# Editing an antibody against a BolA family protein

Look first at a single methionine, an oily side chain next door to a charged glutamate. It sits in a helix of our target, a BolA family transcriptional regulator from Vitrella brassicaformis, and our binder, an antibody Fv, faces it. All the structures and binding effects here come from computation, and none from experiment.

Here is the target: MGPVYDAIERKLTEELSPTSLEIVDESAGHADHLGMQEEPHKFAGGETHFRIDVTSEMFEGLSRVKRHQLVYKILDEEIKNAIHAISINAQAPE

And here is the starting antibody: VH: QVQLVQSGAEVKKPGSSVKVSCKASGGTFNKQTVSWVRQAPGQGLEWMGRINPKSGKANYAQKFQGRVTITADKSTSTAYMELSSLRSEDTAVYYCARRKENQPPYGAGFSYWGQGTLVTVSS VL: DIQMTQSPSSVSASVGDRVTITCRASQGIDKALAWYQQTPGKAPKLLIYAASSLESGVPSRFSGSGSGTDFTLTISSLQPEDFATYYCQQAYLYRFTFGPGTKVDIK

A model of the two together, with the target as the first chain:
């Protein structure tokens, strides 16, 4: 697992204490996207596309929009510096 | 009504460990986390970590990672905080604290507090 | 971690005064802020949660406001039991942090 994956895992674990967390690096299927060619230094690390499925009590009572905003805030550095695309499924525990 | 009753004061030598207990009553123990907060003499409040008694999962403040262990015993409705490798700066009152039952952590505060446990670390 | 600061560190006031205490977060925390009162020798007491929501049993002279990084606790008319230290606390991320406190002393 690469350094961006490790940072995502660490930050979400520390900040959300999830009951479940799945992080999928989907970068291999997206290496030739046009937007990445316009910012080659940002995407040189090769970890650019992620799907995240996270369940946390922190999401209870929050709208879907607010849940996504929280995840984006936690991962602000990774999104600014490395991630081109991120897909988030954020659930509260049943 | 919810009550949190902590174990008594302790005097410890540097390098040893302390384990403080927090017995909860008046609610459902496994429906809310138990947090630990300390206060050194003349100083402010410092959140140390929490345990979710239902899952057994604990989270710690970065400062205490590696030195603190927080556990819970559902059969006795008691949470524990153990701090190892004690130093003189660990002298503090240690509190357990809980949010209201079924309240999520986002935006919430601690409505219930234990009476505090003074831990003195002296050489 | 999100660092919290408070201003002023202390204030001298008389019964009946309006007292305002501010709290600043090192990053935006929406409205995820709590305020506590603590008298010497006692555990903290929750006053305000979610920046502006009054905890049950807390007198209406206490109010909170703010969002983002800047927050205010106001005591509209200080009473003798209000001489205490006041702490803010962010409840935005799972690893909570407290401000350093503001001591309200009798003048």
């Amino acid at each position: 697992m690469g350094p961006v994956y490790d940072a995502i895992e660490r930050k979400l674990t520390e900040e959300l204490s999830p009951t479940s967390l799945e992080i999928v690096d989907e970068s291999a299927g997206h290496a030739d996207h046009l937007g990445m060619q316009e910012e080659p230094h940002k995407f040189a690390g090769g970890e650019t596309h992620f799907r995240i499925d996270v369940t946390s009590e922190m999401f209870e009572g929050l709208s879907r929009v607010k849940r996504h905003q929280l995840v984006y805030k936690i991962l602000d550095e990774e999104i600014k510096n490395a991630i081109h695309a991120i897909s988030i499924n954020a659930q509260a525990p049943e | 009504q919810v009550q949190l009753v902590q174990s008594g004061a302790e005097v410890k030598k540097p390098g040893s460990s302390v384990k403080v207990s927090c017995k909860a009553s008046g609610g459902t123990f496994n429906k809310q986390t138990v947090s630990w907060v300390r206060q050194a003499p003349g100083q402010g409040l410092e959140w140390m970590g929490r345990i979710n008694p239902k899952s057994g999962k604990a989270n710690y403040a970065q400062k205490f990672q590696g030195r603190v262990t927080i556990t819970a015993d559902k059969s006795t409705s008691t949470a524990y905080m153990e701090l190892s490798s004690l130093r003189s700066e660990d002298t503090a009152v240690y509190y357990c604290a809980r949010r209201k039952e079924n309240q999520p952590p986002y935006g919430a505060g601690f409505s219930y507090w234990g009476q505090g446990t003074l831990v003195t670390v002296s050489s | 971690d999100i660092q919290m600061t408070q201003s002023p560190s202390s204030v001298s006031a008389s019964v009946g005064d309006r007292v305002t205490i501010t709290c600043r977060a090192s990053q935006g925390i929406d409205k995820a802020l709590a305020w506590y009162q603590q008298t010497p020798g006692k555990a903290p007491k929750l006053l305000i949660y979610a920046a502006s929501s009054l905890e049950s049993g807390v007198p209406s002279r206490f109010s909170g406001s703010g969002s983002g990084t800047d927050f205010t606790l106001t005591i509209s008319s200080l009473q003798p039991e209000d001489f205490a230290t006041y702490y803010c606390q962010q409840a935005y991320l799972y690893r909570f942090t407290f401000g350093p406190g503001t001591k309200v002393d009798i003048k």

That methionine is M58. H: and L: mark the antibody's heavy and light chains, and target residues have no prefix. Numbering runs sequentially along each chain. We compare each mutant with the template, the best design so far.

## H:T33S, H:F110L and L:L33V

We begin with three smaller side chains, and predicted binding is stronger. In CDR-H1, H:S33 only grazes E57, as the threonine did. The other two positions have no lasting target contact before or after, and H:N59 loses a hydrogen bond to S17. The contacts don't explain the gain, but all three edits enter the template.

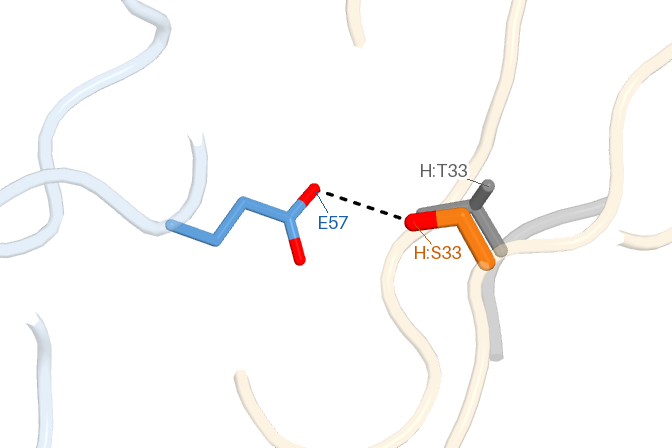
H:T33S beside E57, with the old side chain in gray, the new one in orange and the target in blue. Each close-up shows one of several predicted models, with close polar atoms joined by dashes; some don't hold up in repeat predictions, and the text doesn't count them.

## H:P105L

Leucine at this CDR-H3 position leaves predicted binding about the same. Proline lies against E57, M58 and E60, while leucine keeps only E57 and M58. Elsewhere, H:Y106 loses touch with L70. Either nonpolar side chain seems acceptable beside M58, and the template keeps proline.

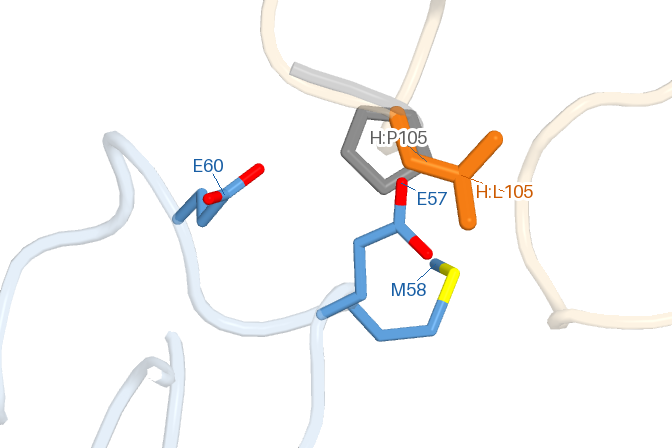
H:P105L with E57, M58 and E60.

## H:P105K, L:D30S and L:Y94L

With these three, predicted binding is far weaker, and the antibody cannot be placed reliably. Consider what they disturb: a charge replaces the proline beside M58, L:D30 gives up the carboxylate that pairs with K66, and leucine replaces a tyrosine spanning E15, L16, S17, E57 and M58. Any of these could be costly.

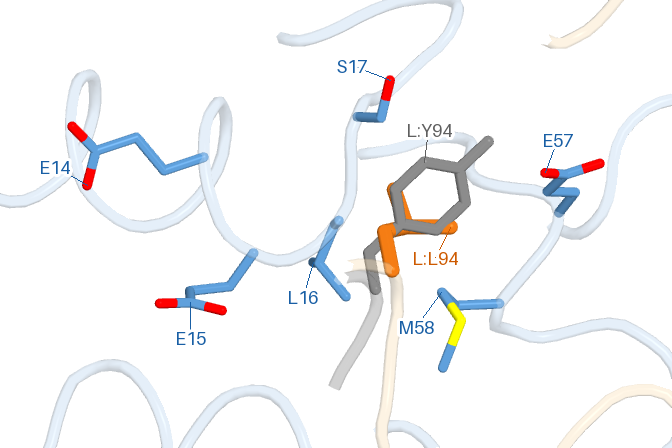
L:Y94L laid onto the template's pose, with E15, L16, S17, E57 and M58.

## H:A58N and L:A91F

Enlarging two alanines makes predicted binding much weaker. H:A58 has no regular target contact, and L:A91 only brushes M58. The mutant has no trustworthy bound structure to inspect. A phenyl ring may crowd CDR-L3, though the asparagine could also be responsible.

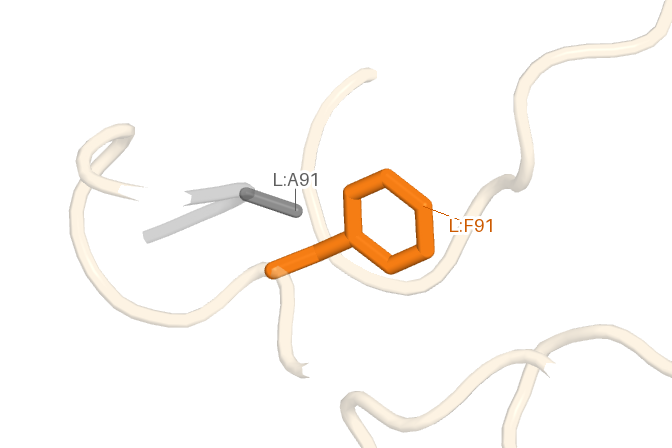
L:A91F, with no target residue close enough to draw.

## H:G107F

Here predicted binding is weaker. The glycine makes no consistent contact, whereas phenylalanine reaches L62. Why doesn't a new hydrophobic contact help? Perhaps CDR-H3 needs glycine's small size or backbone freedom at this spot.

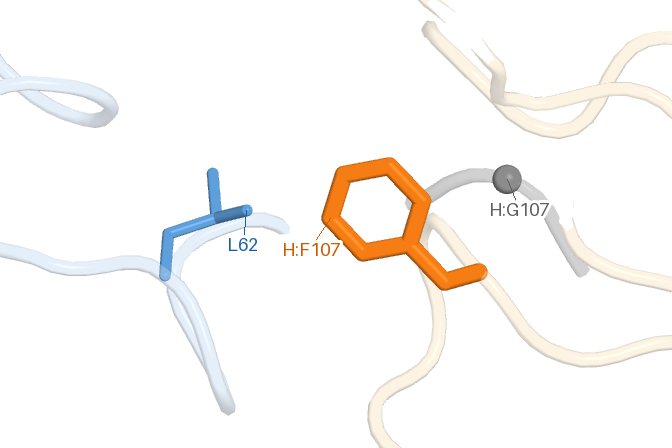
H:G107F next to L62.

## L:Y92L

Trading this CDR-L3 tyrosine for leucine gives weaker predicted binding. Both touch L70 and K73, but H:Y106 now loses M58 and L70, and H:P105 loses E57. New polar contacts, including a salt bridge from H:R50 to E57, don't compensate. The broad tyrosine may help seat the neighbouring heavy-chain loop.

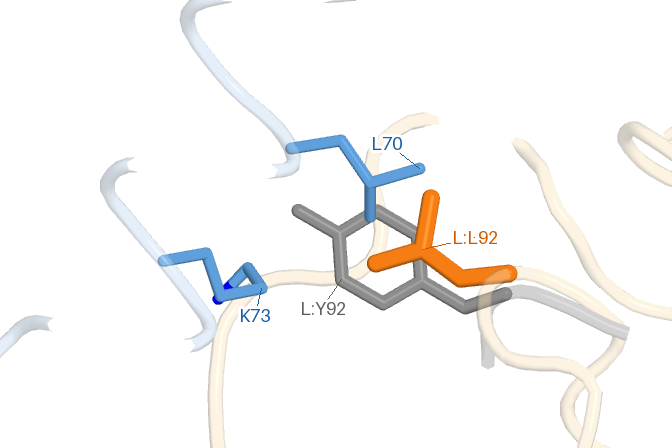
L:Y92L with L70 and K73.

## L:Y94M

Predicted binding is stronger with methionine here. It keeps tyrosine's contacts with E15, L16, S17, E57 and M58, along with the backbone-to-backbone hydrogen bond to E15, and gives up the hydrogen bond to E57. Elsewhere, H:Y106 gains a hydrogen bond to K66 and H:R99 a salt bridge to E60, while polar links to P18 and E14 disappear. A flexible, nonpolar chain plausibly settles better between L16 and M58. This mutant becomes the template.

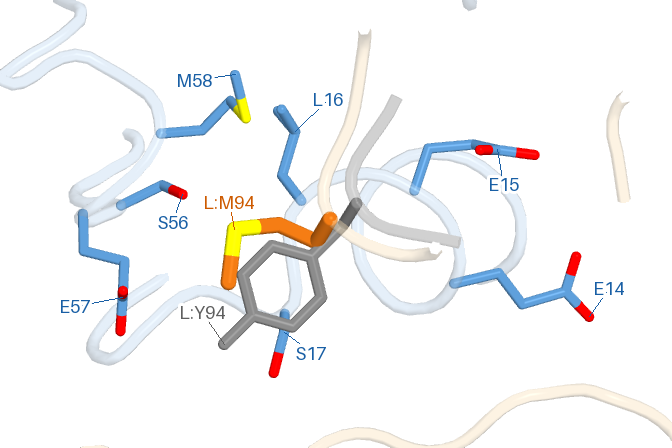
L:Y94M among E15, L16, S17, E57 and M58.

## L:M94K

Now put lysine in the same place, and predicted binding is far weaker. No dependable complex emerges. Lysine is long and flexible too, and glutamates are nearby, but methionine's neighbours include L16 and M58. The likely problem is burying a charge against them.

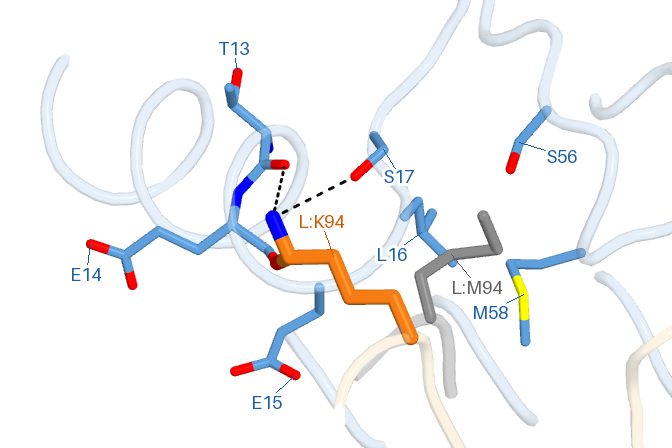
L:M94K near E15, L16, S17 and M58.

## L:I29V, L:Y92N and L:L93F

This combination has weaker predicted binding. Position L:29 skims K73 either way, and L:F93 adds K73 to leucine's contacts with E15 and I74. Asparagine at L:92, however, only brushes L70 and K73, which tyrosine covers. That loss fits the L:Y92L result, though it isn't isolated here.

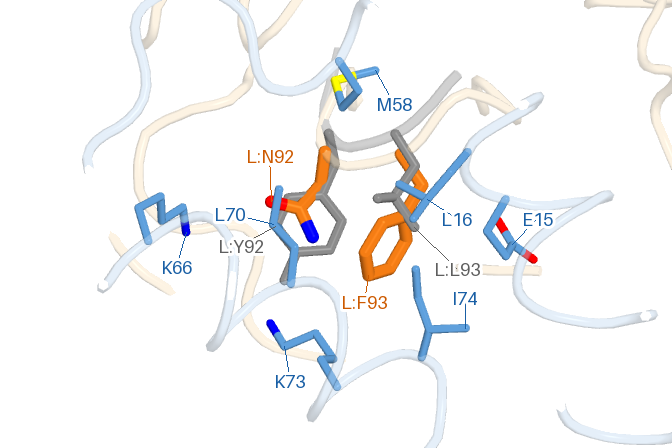
L:L93F and L:Y92N with E15, L70, K73 and I74.

## H:R50Y and H:N52R

For this pair, predicted binding is again weaker. H:Y50 hydrogen-bonds to E57, where arginine had no stable contact, and H:R52 turns asparagine's hydrogen bond to E57 into a salt bridge. But H:S33 loses the hydrogen bond it makes to E57 in the template, and both H:R99 and H:P105 let go of E60. The new contacts seem to come at the expense of existing ones.

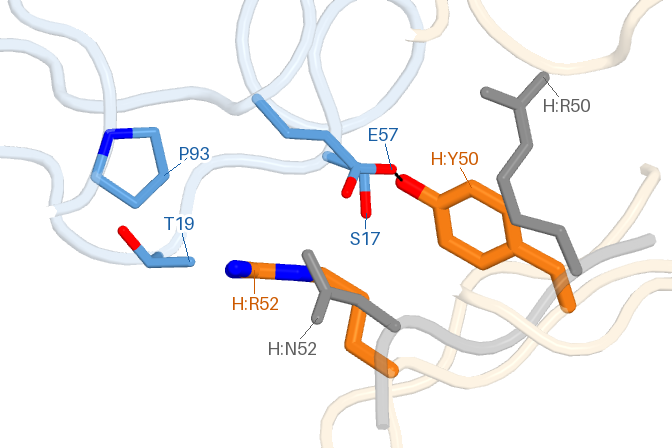
H:N52R and H:R50Y with S17, T19, E57 and P93.

## H:Y106W and L:G28T

These edits leave predicted binding much weaker. Tryptophan still covers M58, L62, K66 and L70, but lacks tyrosine's hydrogen bond to K66. In CDR-L1, threonine loses glycine's backbone hydrogen bond to K73. Both lysines lose a polar partner, and we can't say which matters more.

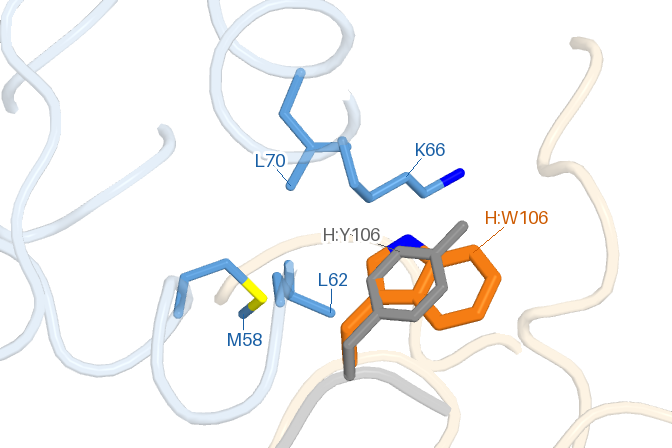
H:Y106W against M58, L62, K66 and L70.

## L:D30E and L:R95F

Weaker predicted binding follows this pair. The longer glutamate keeps aspartate's salt bridge to K66 and adds one to K73. Phenylalanine, though, gives up arginine's salt bridge to E15 and scarcely meets E14, while L:M94 loses its backbone bond to E15. Loosening this acidic edge may outweigh the gain at K73.

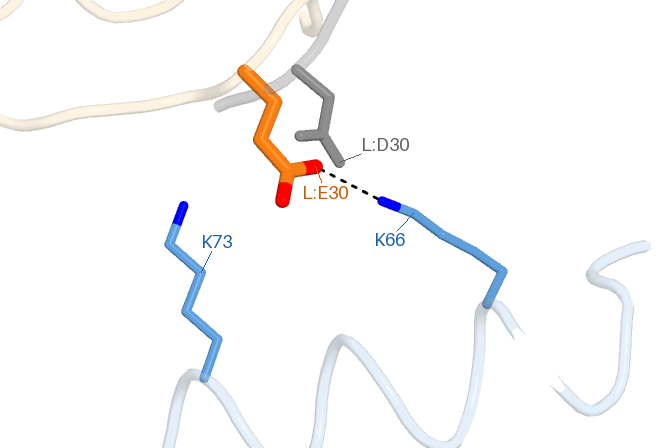
L:D30E with K66 and K73.

## H:R50Q, L:D30T and L:L93F

Together, these make predicted binding far weaker, with no reliable placement of the antibody. H:R50 has no persistent target contact to lose, L:L93 lies against E15 and I74, and threonine cannot replace the L:D30 salt bridge. Both mutants lacking that acid fare very poorly, which is suggestive, but each carries other edits.

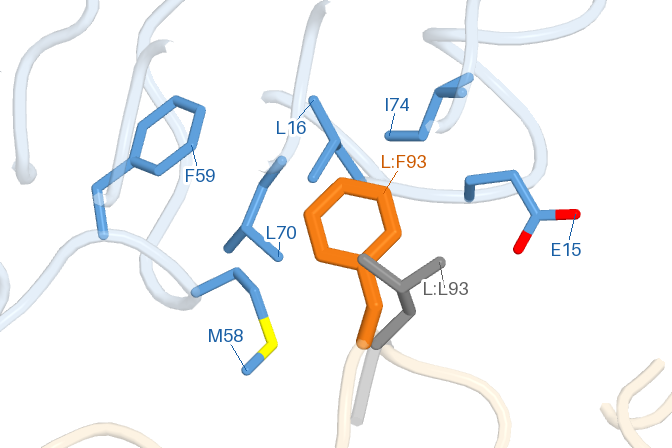
L:L93F laid onto the template's pose, with E15, L16, M58, L70 and I74.

## H:S55L and H:P105L

With two new leucines, predicted binding is stronger. In CDR-H2, serine only grazes T19, whereas H:L55 rests against P93, a natural nonpolar partner. H:L105 keeps M58 and exchanges E60 for E57. The H:S33 hydrogen bond to E57 and the H:R99 salt bridge to E60 both go. H:P105L alone made little difference earlier, which points toward H:S55L, but the template has changed since. We carry both forward.

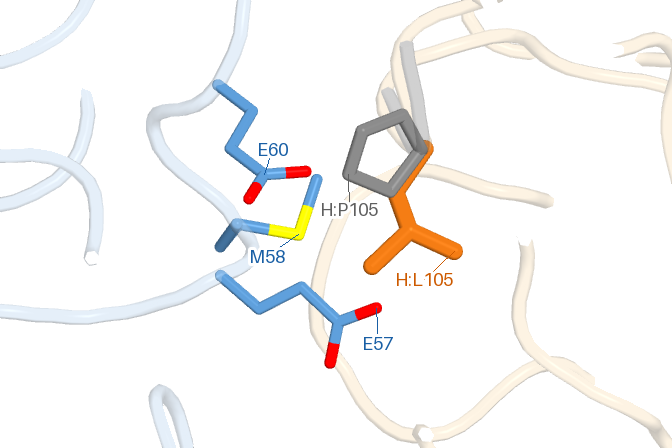
H:P105L with E57, M58 and E60.

## H:N59Y, L:Y92L and L:M94V

Predicted binding is much weaker for this mutant. H:Y59 lies against S17 and hydrogen-bonds to E57, where asparagine merely brushed S17. But L:L92 loses L70, and the short, branched L:V94 keeps only L16 and M58, dropping S17 and E15, backbone bond included. The thinner CDR-L3 contact probably outweighs the heavy chain's gain.

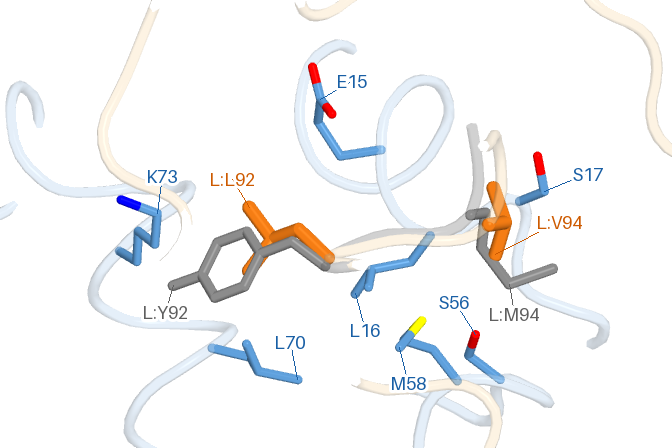
L:M94V and L:Y92L with E15, L16, S17, M58, L70 and K73.

## H:L55Q, H:L105Y and L:Y92F

This set yields far weaker predicted binding. H:Q55 leaves P93 for T19, and H:Y105 keeps M58 but loses E57. L:F92 retains L70 and K73, while H:Y106 loses its hydrogen bond to K66. Polar links to P18 and E60 return without making up the difference, and no single edit can be blamed.

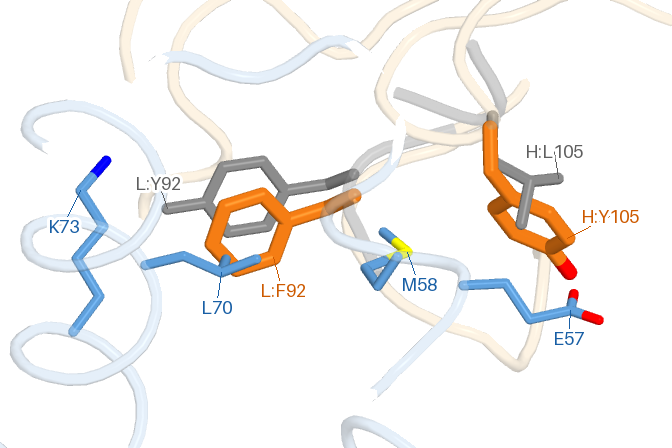
L:Y92F and H:L105Y with E57, M58, L70 and K73.

## The overall best design

The best design carries H:T33S, H:S55L, H:P105L, H:F110L, L:L33V and L:Y94M. Its predicted binding is far stronger than the start's, and its interface is modelled with confidence.

Here is its sequence: VH: QVQLVQSGAEVKKPGSSVKVSCKASGGTFNKQSVSWVRQAPGQGLEWMGRINPKLGKANYAQKFQGRVTITADKSTSTAYMELSSLRSEDTAVYYCARRKENQPLYGAGLSYWGQGTLVTVSS VL: DIQMTQSPSSVSASVGDRVTITCRASQGIDKAVAWYQQTPGKAPKLLIYAASSLESGVPSRFSGSGSGTDFTLTISSLQPEDFATYYCQQAYLMRFTFGPGTKVDIK

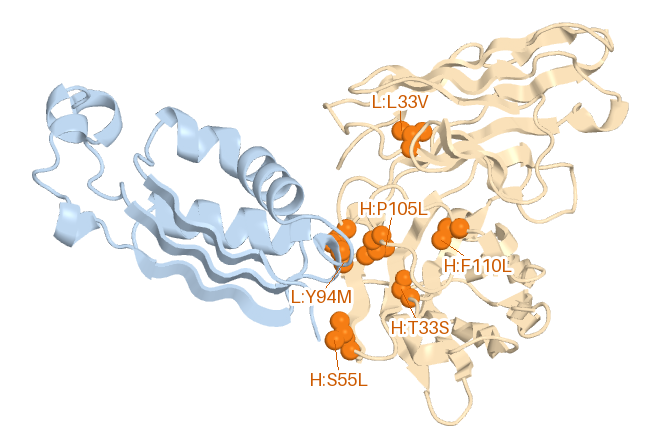
The final complex, with the target in pale blue, the antibody in pale orange and the changed side chains as orange spheres.

So what does this target want? The predictions favor nonpolar cover around M58. At L:94, that means methionine, reaching L16 and M58 while its backbone bonds to E15. Leucine or proline suits H:105. They also favor tyrosine at H:106, spanning M58, L62 and L70 and hydrogen-bonding to K66, and tyrosine at L:92, over L70 and K73.

Around that core, the evidence comes from combined edits and is less certain. It supports an acid at L:30 for K66, arginine at L:95 near E14 and E15, asparagine at H:52 for E57, and leucines at L:93 and H:55 for I74 and P93.

The predictions argue against lysine at L:94, leucine at L:92 and a bulky ring at H:107. Be wary, too, of adding polar contacts to E57 or K73 when they come with losses elsewhere on the interface.